Biochemist: The target is an HPr family phosphocarrier protein from a Planctomycetaceae bacterium, and the binder is an antibody Fv with a heavy chain (HC) and a light chain (LC), each numbered sequentially.

Target sequence: MGDDSSFNGDSVRRSVRLECANGLHLTPITALVKKASEFGADIRIRFDGKMANAKSAMDLMLLGATFGAELDVEVTGDDALPAMEAIASVLAEKRD

Starting design: VH: QVQLVQSGAEVKKPGSSVKVSCKASGYTFSDYTIHWVRQAPGQGLEWIGWILLAIDMIEYNEKFKGKATITADESTNTAYMELSSLRSEDTAVYYCARGGDGEGLEYWGQGTLVTVSS VL: DIQMTQSPSTLSASVGDRVTITCRSSQSISFFGGINFLEWYQQKPGKAPKLLIYKASTLQSGVPARFSGSGSGTEFTLTISSLQPDDFATYYCFQDTFLSLTFGQGTKVEVK

How does the antibody sit?

Structural biologist: HC Asp101, in CDR-H3, nestles against target His25, Leu26 and Thr27, hydrogen bonding to His25 and Thr27 and to the backbone of Leu26 and Thr27. HC Leu52 and LC Phe98 also meet Leu26. HC Ile55 covers the target's helical Thr30 and Val33, while HC Asp31 forms a salt bridge with target Lys34. HC Met57 reaches target Met61, and LC Leu99 both Met58 and Met61. LC Phe32 and Ile35 lie along the target loops around Asn22, His25 and Gly64. All structures and binding changes here are computed predictions, not measurements.

Biochemist: The first trial changes LC Phe31 to Leu, in CDR-L1. What happens?

Structural biologist: Phe31 has no lasting contact with the target, and predicted affinity is essentially unchanged. Leucine makes none either, so the ring seems dispensable. The starting sequence remains the working design, our baseline for comparison.

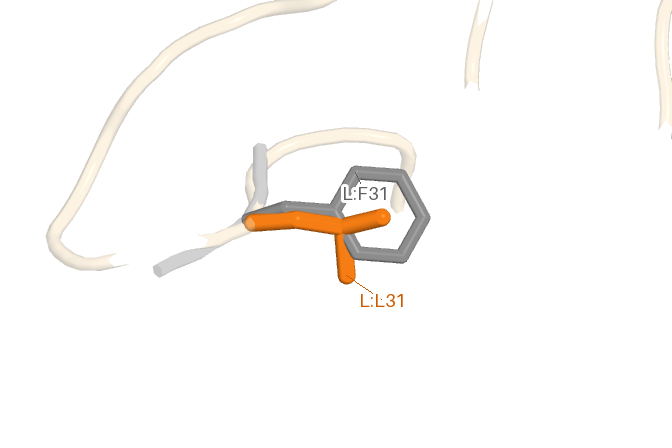
LC Phe31 to Leu, with no target residue near enough to draw; close-ups show old side chains in gray, new ones in orange and target residues in blue. Each close-up shows one of several predicted models, with close polar atoms joined by dashes; the discussion ignores those that don't recur across predictions.

Biochemist: What about HC Asp31 to Arg, in CDR-H1?

Structural biologist: Asp31 pairs with target Lys34. The substitution is predicted to impair binding severely, and no reliable pose emerges. Arginine would put a positive charge beside the lysine, probably turning attraction into repulsion. Asp31 stays.

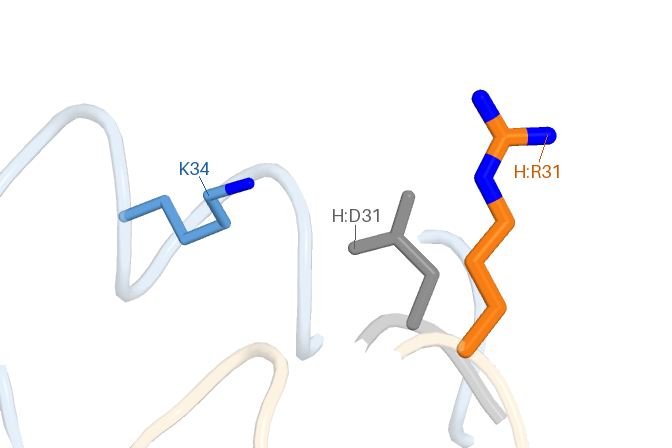
HC Asp31 to Arg, beside target Lys34.

Biochemist: And HC Leu52 to Tyr, in CDR-H2?

Structural biologist: Leu52 rests against target Leu26. With tyrosine, predicted affinity is higher. The ring keeps that contact and extends to target Thr30, adding both packing and a hydrogen bond, while LC Phe32 picks up target Gly23. Tyrosine plausibly suits a spot where a hydrophobic side chain neighbors a hydroxyl. Tyr52 joins the working design.

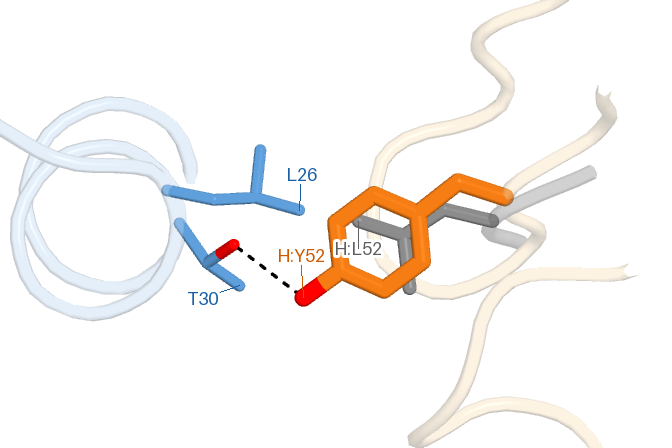
HC Leu52 to Tyr, with target Leu26 and Thr30.

Biochemist: The same loop next takes HC Ile55 to His and HC Met57 to Phe. How does that go?

Structural biologist: Ile55 lies on target Thr30 and Val33, and Met57 on target Met61. Together the substitutions are expected to reduce affinity sharply, and the binder cannot be placed with confidence. Rigid rings may fit these surfaces poorly, and histidine is also more polar than isoleucine, but either change could be responsible. Neither is kept.

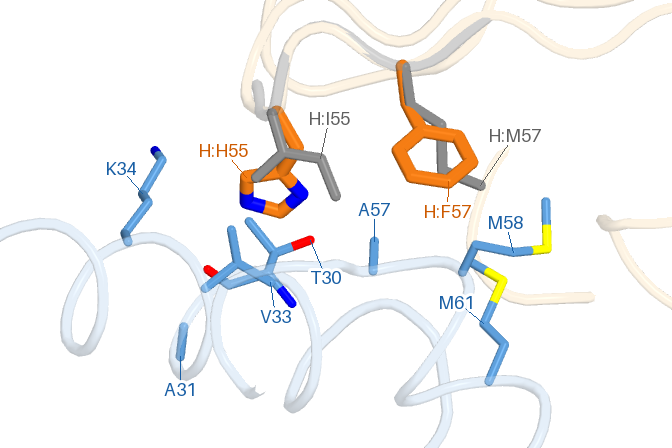
HC Ile55 to His and HC Met57 to Phe, laid onto the earlier pose near target Thr30, Val33 and Met61.

Biochemist: How about HC Ala54 to Trp with LC Phe32 to Tyr?

Structural biologist: Ala54 only grazes target Thr30 and Lys34, while Phe32 sits against target Gly23, Leu24 and His25. Predicted affinity is much lower, with no trustworthy pose. Tryptophan might crowd the helix, or the added hydroxyl might crowd the loop; this pair cannot tell us which. The working design is unchanged.

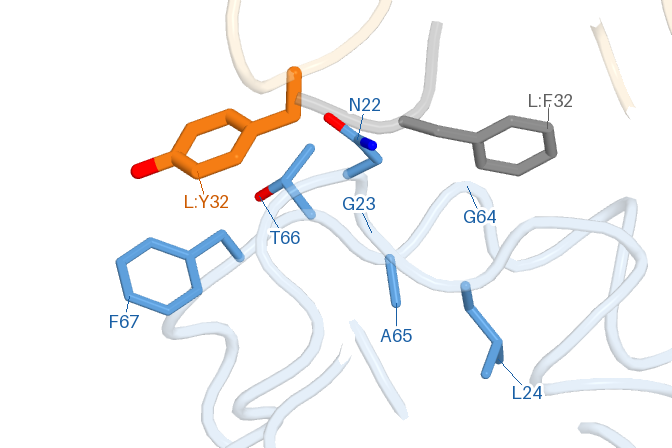
LC Phe32 to Tyr, laid onto the earlier pose near target Gly23, Leu24 and Gly64.

Biochemist: Now LC Phe31 to Leu comes with LC Phe37 to Trp. What do they do?

Structural biologist: Neither phenylalanine holds a steady contact with the target. The pair is predicted to improve binding. Leu31 still makes no contact, but Trp37 now leans on target His25. Since Leu31 alone was neutral earlier, the larger ring is the likely contributor, presumably by bridging a gap phenylalanine leaves open. Both are carried forward.

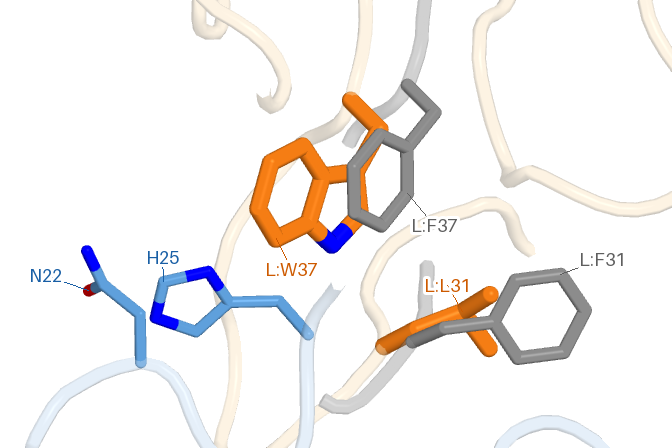
LC Phe37 to Trp and LC Phe31 to Leu, with target Asn22 and His25.

Biochemist: Next door is LC Asn36 to Asp. Does it matter?

Structural biologist: Asn36 does not engage the target, and predicted affinity stays about level. Aspartate finds no target partner either, which probably explains why the added charge matters so little. We keep Asn36.

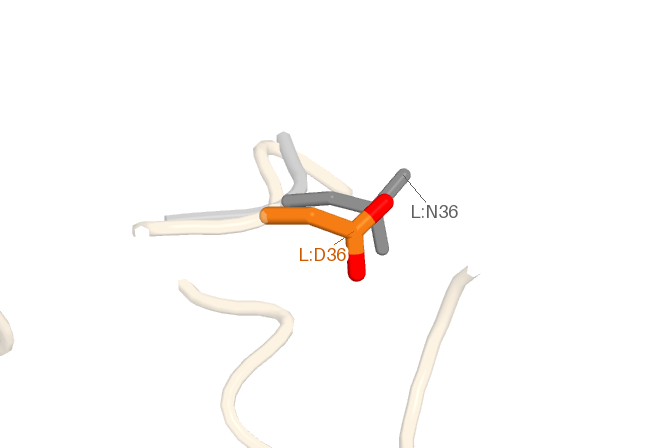
LC Asn36 to Asp, with no target residue close enough to show.

Biochemist: What does LC Gly33 to Trp do, also in CDR-L1?

Structural biologist: Gly33 just brushes target Thr66. The substitution is expected to leave affinity much as it is. Yet tryptophan spreads over target Gly23, Leu24, His25, Met61 and Gly64, with hydrogen bonds to the backbone of Leu24 and Gly64. LC Trp37 and Lys55 also gain contact with target Asn22. These contacts don't explain the flat result, though losing glycine's flexibility might offset them. Gly33 remains.

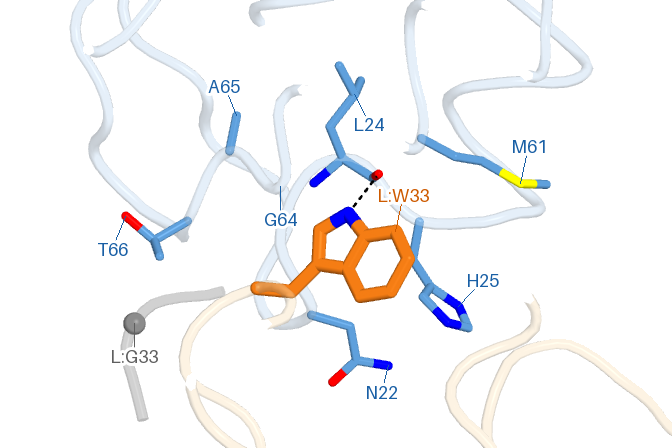
LC Gly33 to Trp, with the old binder laid onto the new pose near target Leu24, His25, Met61 and Gly64.

Biochemist: Then comes HC Tyr52 to Leu with HC Asp101 to Gly. How do they fare?

Structural biologist: Tyr52 contacts target Leu26 and Thr30, and Asp101 is hydrogen bonded along target His25 to Thr27. Predicted affinity is lower. Both replacements make only glancing contact. HC Gly100 gains a backbone hydrogen bond to target Thr27, HC Asp31 regains its salt bridge to target Lys34, and LC Lys55 bonds to target Asn22, but LC Leu99 loses target Leu62. Undoing the tyrosine probably costs something, so glycine's share is unclear. Both are dropped.

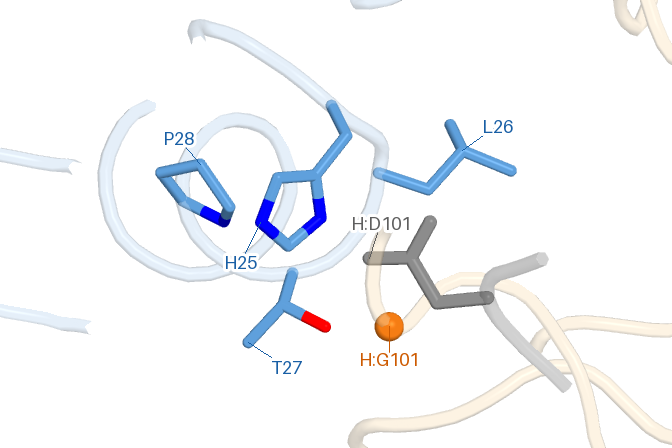
HC Asp101 to Gly, with target His25, Leu26, Thr27 and Pro28.

Biochemist: What of HC Glu59 to Phe, in CDR-H2, with LC Lys55 to Asn, in CDR-L2?

Structural biologist: Glu59 lies against target Met58, and Lys55 skims target Asn22. This combination is expected to reduce affinity. Phe59 still meets Met58, but LC Leu99 no longer does, and Asn55 has no stable contact. The ring may displace the leucine, or asparagine may be too short to reach the target loop. Neither is adopted.

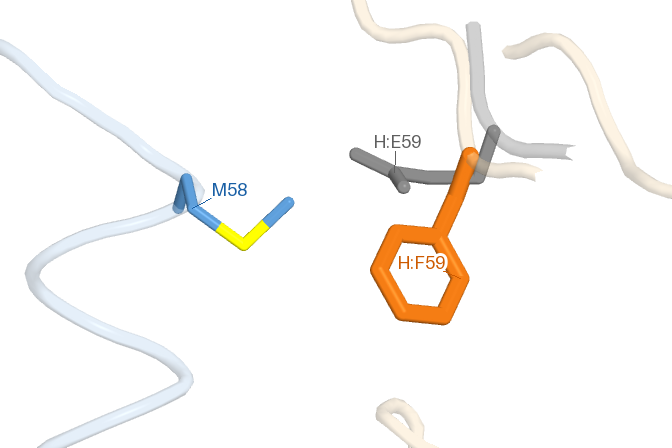
HC Glu59 to Phe, beside target Met58.

Biochemist: And HC Ala54 to Asp together with HC Asp101 to Pro?

Structural biologist: Ala54 sits at the fringe of target Thr30 and Lys34, while Asp101 grips target His25 to Thr27. The prediction is far lower affinity, with no dependable pose. Proline cannot make aspartate's side-chain hydrogen bonds and could distort CDR-H3, although the new charge at HC position 54 may also contribute. The working design stands.

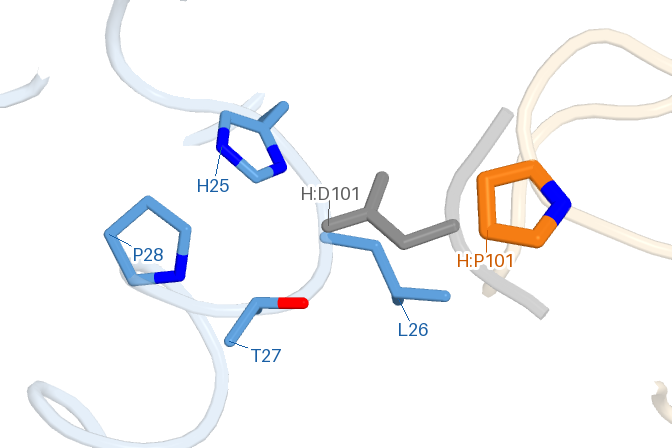
HC Asp101 to Pro, near target His25, Leu26 and Thr27.

Biochemist: Suppose HC Trp50 to Met, in CDR-H2, accompanies HC Asp101 to Gln.

Structural biologist: Trp50 lightly touches target Leu26, within the stretch that Asp101 holds. These substitutions are predicted to impair binding greatly. Met50 has no steady contact, Gln101 only brushes target Thr27, and LC Leu99 loses target Met58. A longer, neutral amide apparently fails to reproduce the aspartate's bonds, and removing tryptophan may also loosen the surrounding loops. Neither is retained.

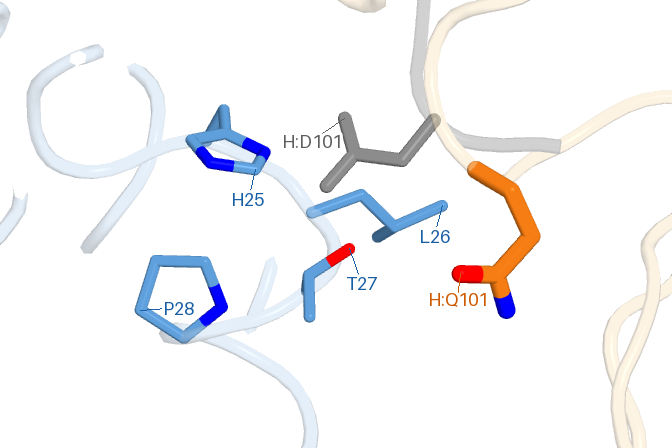
HC Asp101 to Gln, near target His25, Leu26 and Thr27.

Biochemist: What happens with HC Met57 to Leu on its own?

Structural biologist: Met57 rests on target Met61. Predicted affinity hardly moves. Leucine makes only light contact with target Ala57, Met58 and Met61, so close packing here seems unnecessary, at least for a modest aliphatic side chain. Met57 stays.

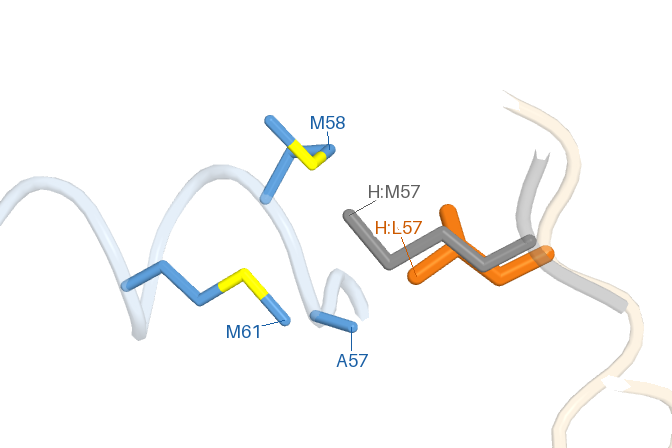
HC Met57 to Leu, with target Ala57, Met58 and Met61.

Biochemist: How about HC Gly100 to Val, in CDR-H3, with LC Phe98 to Val, in CDR-L3?

Structural biologist: Gly100 grazes target Leu26, and Phe98 lies against target Leu26 and Met61. The pair is predicted to impair binding. Val100 makes no steady contact, while Val98 keeps Met61 and trades Leu26 for target His25. A branched residue beside HC Asp101 could strain that loop, or Val98 could be too small. Both are left behind.

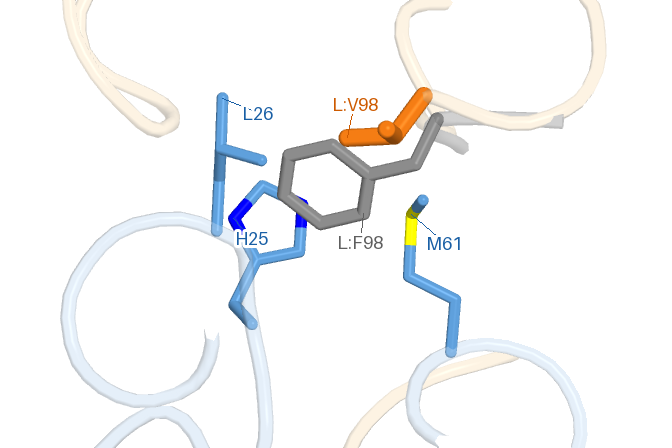
LC Phe98 to Val, with target His25, Leu26 and Met61.

Biochemist: Next is HC Asp101 to Glu with LC Trp37 to Phe. What is predicted?

Structural biologist: Asp101 binds along target His25 to Thr27, and Trp37 leans on His25. Predicted affinity is much lower. Glutamate still hydrogen bonds to His25 and Thr27 but loses both the packing and the backbone bond with target Leu26, and Phe37 falls out of contact. Charge alone may not suffice if the side chain is too long, though losing the tryptophan probably shares the cost. The working design keeps Asp101 and Trp37.

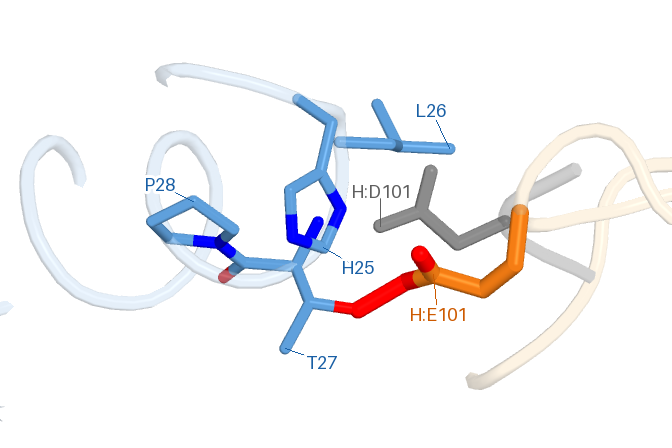
HC Asp101 to Glu, with target His25, Leu26 and Thr27.

Biochemist: And LC Thr97 to Asn with LC Phe98 to Leu?

Structural biologist: Thr97 has no persistent target contact, and Phe98 meets target Leu26 and Met61. Together they are expected to enhance affinity. Asn97 stays clear of the target, while Leu98 contacts target His25 and Met61. LC Trp37 now reaches target Asn22, and LC Lys55 hydrogen bonds to it. The light chain may settle more closely, but Val98 had the same partners in a pair that fared worse, so these contacts alone don't explain the gain. Neither substitution can be singled out, and both are kept.

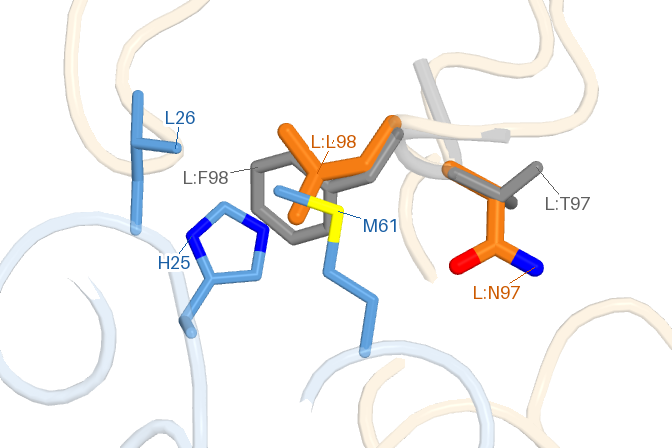
LC Phe98 to Leu and LC Thr97 to Asn, with target His25, Leu26 and Met61.

Biochemist: Which design comes out best overall?

Structural biologist: This working design, which carries HC Tyr52 and LC Leu31, Trp37, Asn97 and Leu98. Its predicted affinity is much higher than at the start, and its interface is modelled with confidence.

Final design: VH: QVQLVQSGAEVKKPGSSVKVSCKASGYTFSDYTIHWVRQAPGQGLEWIGWIYLAIDMIEYNEKFKGKATITADESTNTAYMELSSLRSEDTAVYYCARGGDGEGLEYWGQGTLVTVSS VL: DIQMTQSPSTLSASVGDRVTITCRSSQSISLFGGINWLEWYQQKPGKAPKLLIYKASTLQSGVPARFSGSGSGTEFTLTISSLQPDDFATYYCFQDNLLSLTFGQGTKVEVK

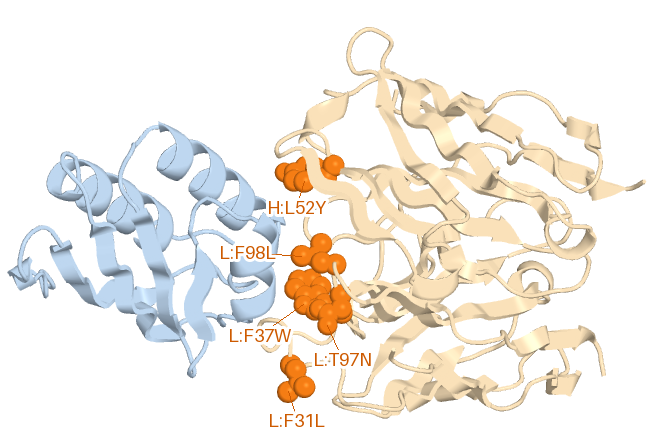
The final complex, with the target pale blue, the binder pale orange and side chains that differ from the start as orange spheres.

Biochemist: So what does this target want from a binder?

Structural biologist: The predictions favor a short carboxylate, HC Asp101, against target His25, Leu26 and Thr27. Every variant replacing it fared worse, although each carried another substitution too. They also favor a ring that can hydrogen bond, HC Tyr52, across target Leu26 and Thr30, and a large aromatic, LC Trp37, by target Asn22 and His25, with LC Lys55 bonding to Asn22.

Hydrophobic side chains complete the predicted fit: HC Ile55 on target Thr30 and Val33, LC Ile35 on target Asn22, and LC Phe32, Leu98 and Leu99 over the target surface spanning His25, Met58, Met61 and Leu62. HC position 57 accepts methionine or leucine.

The predictions argue against arginine facing target Lys34 and, less certainly because the changes came in pairs, against bulk or charge at HC position 54 and rings at HC positions 55 and 57. Substitutions that stay clear of the target do little alone, and extra contact, as with LC Trp33, need not raise predicted affinity.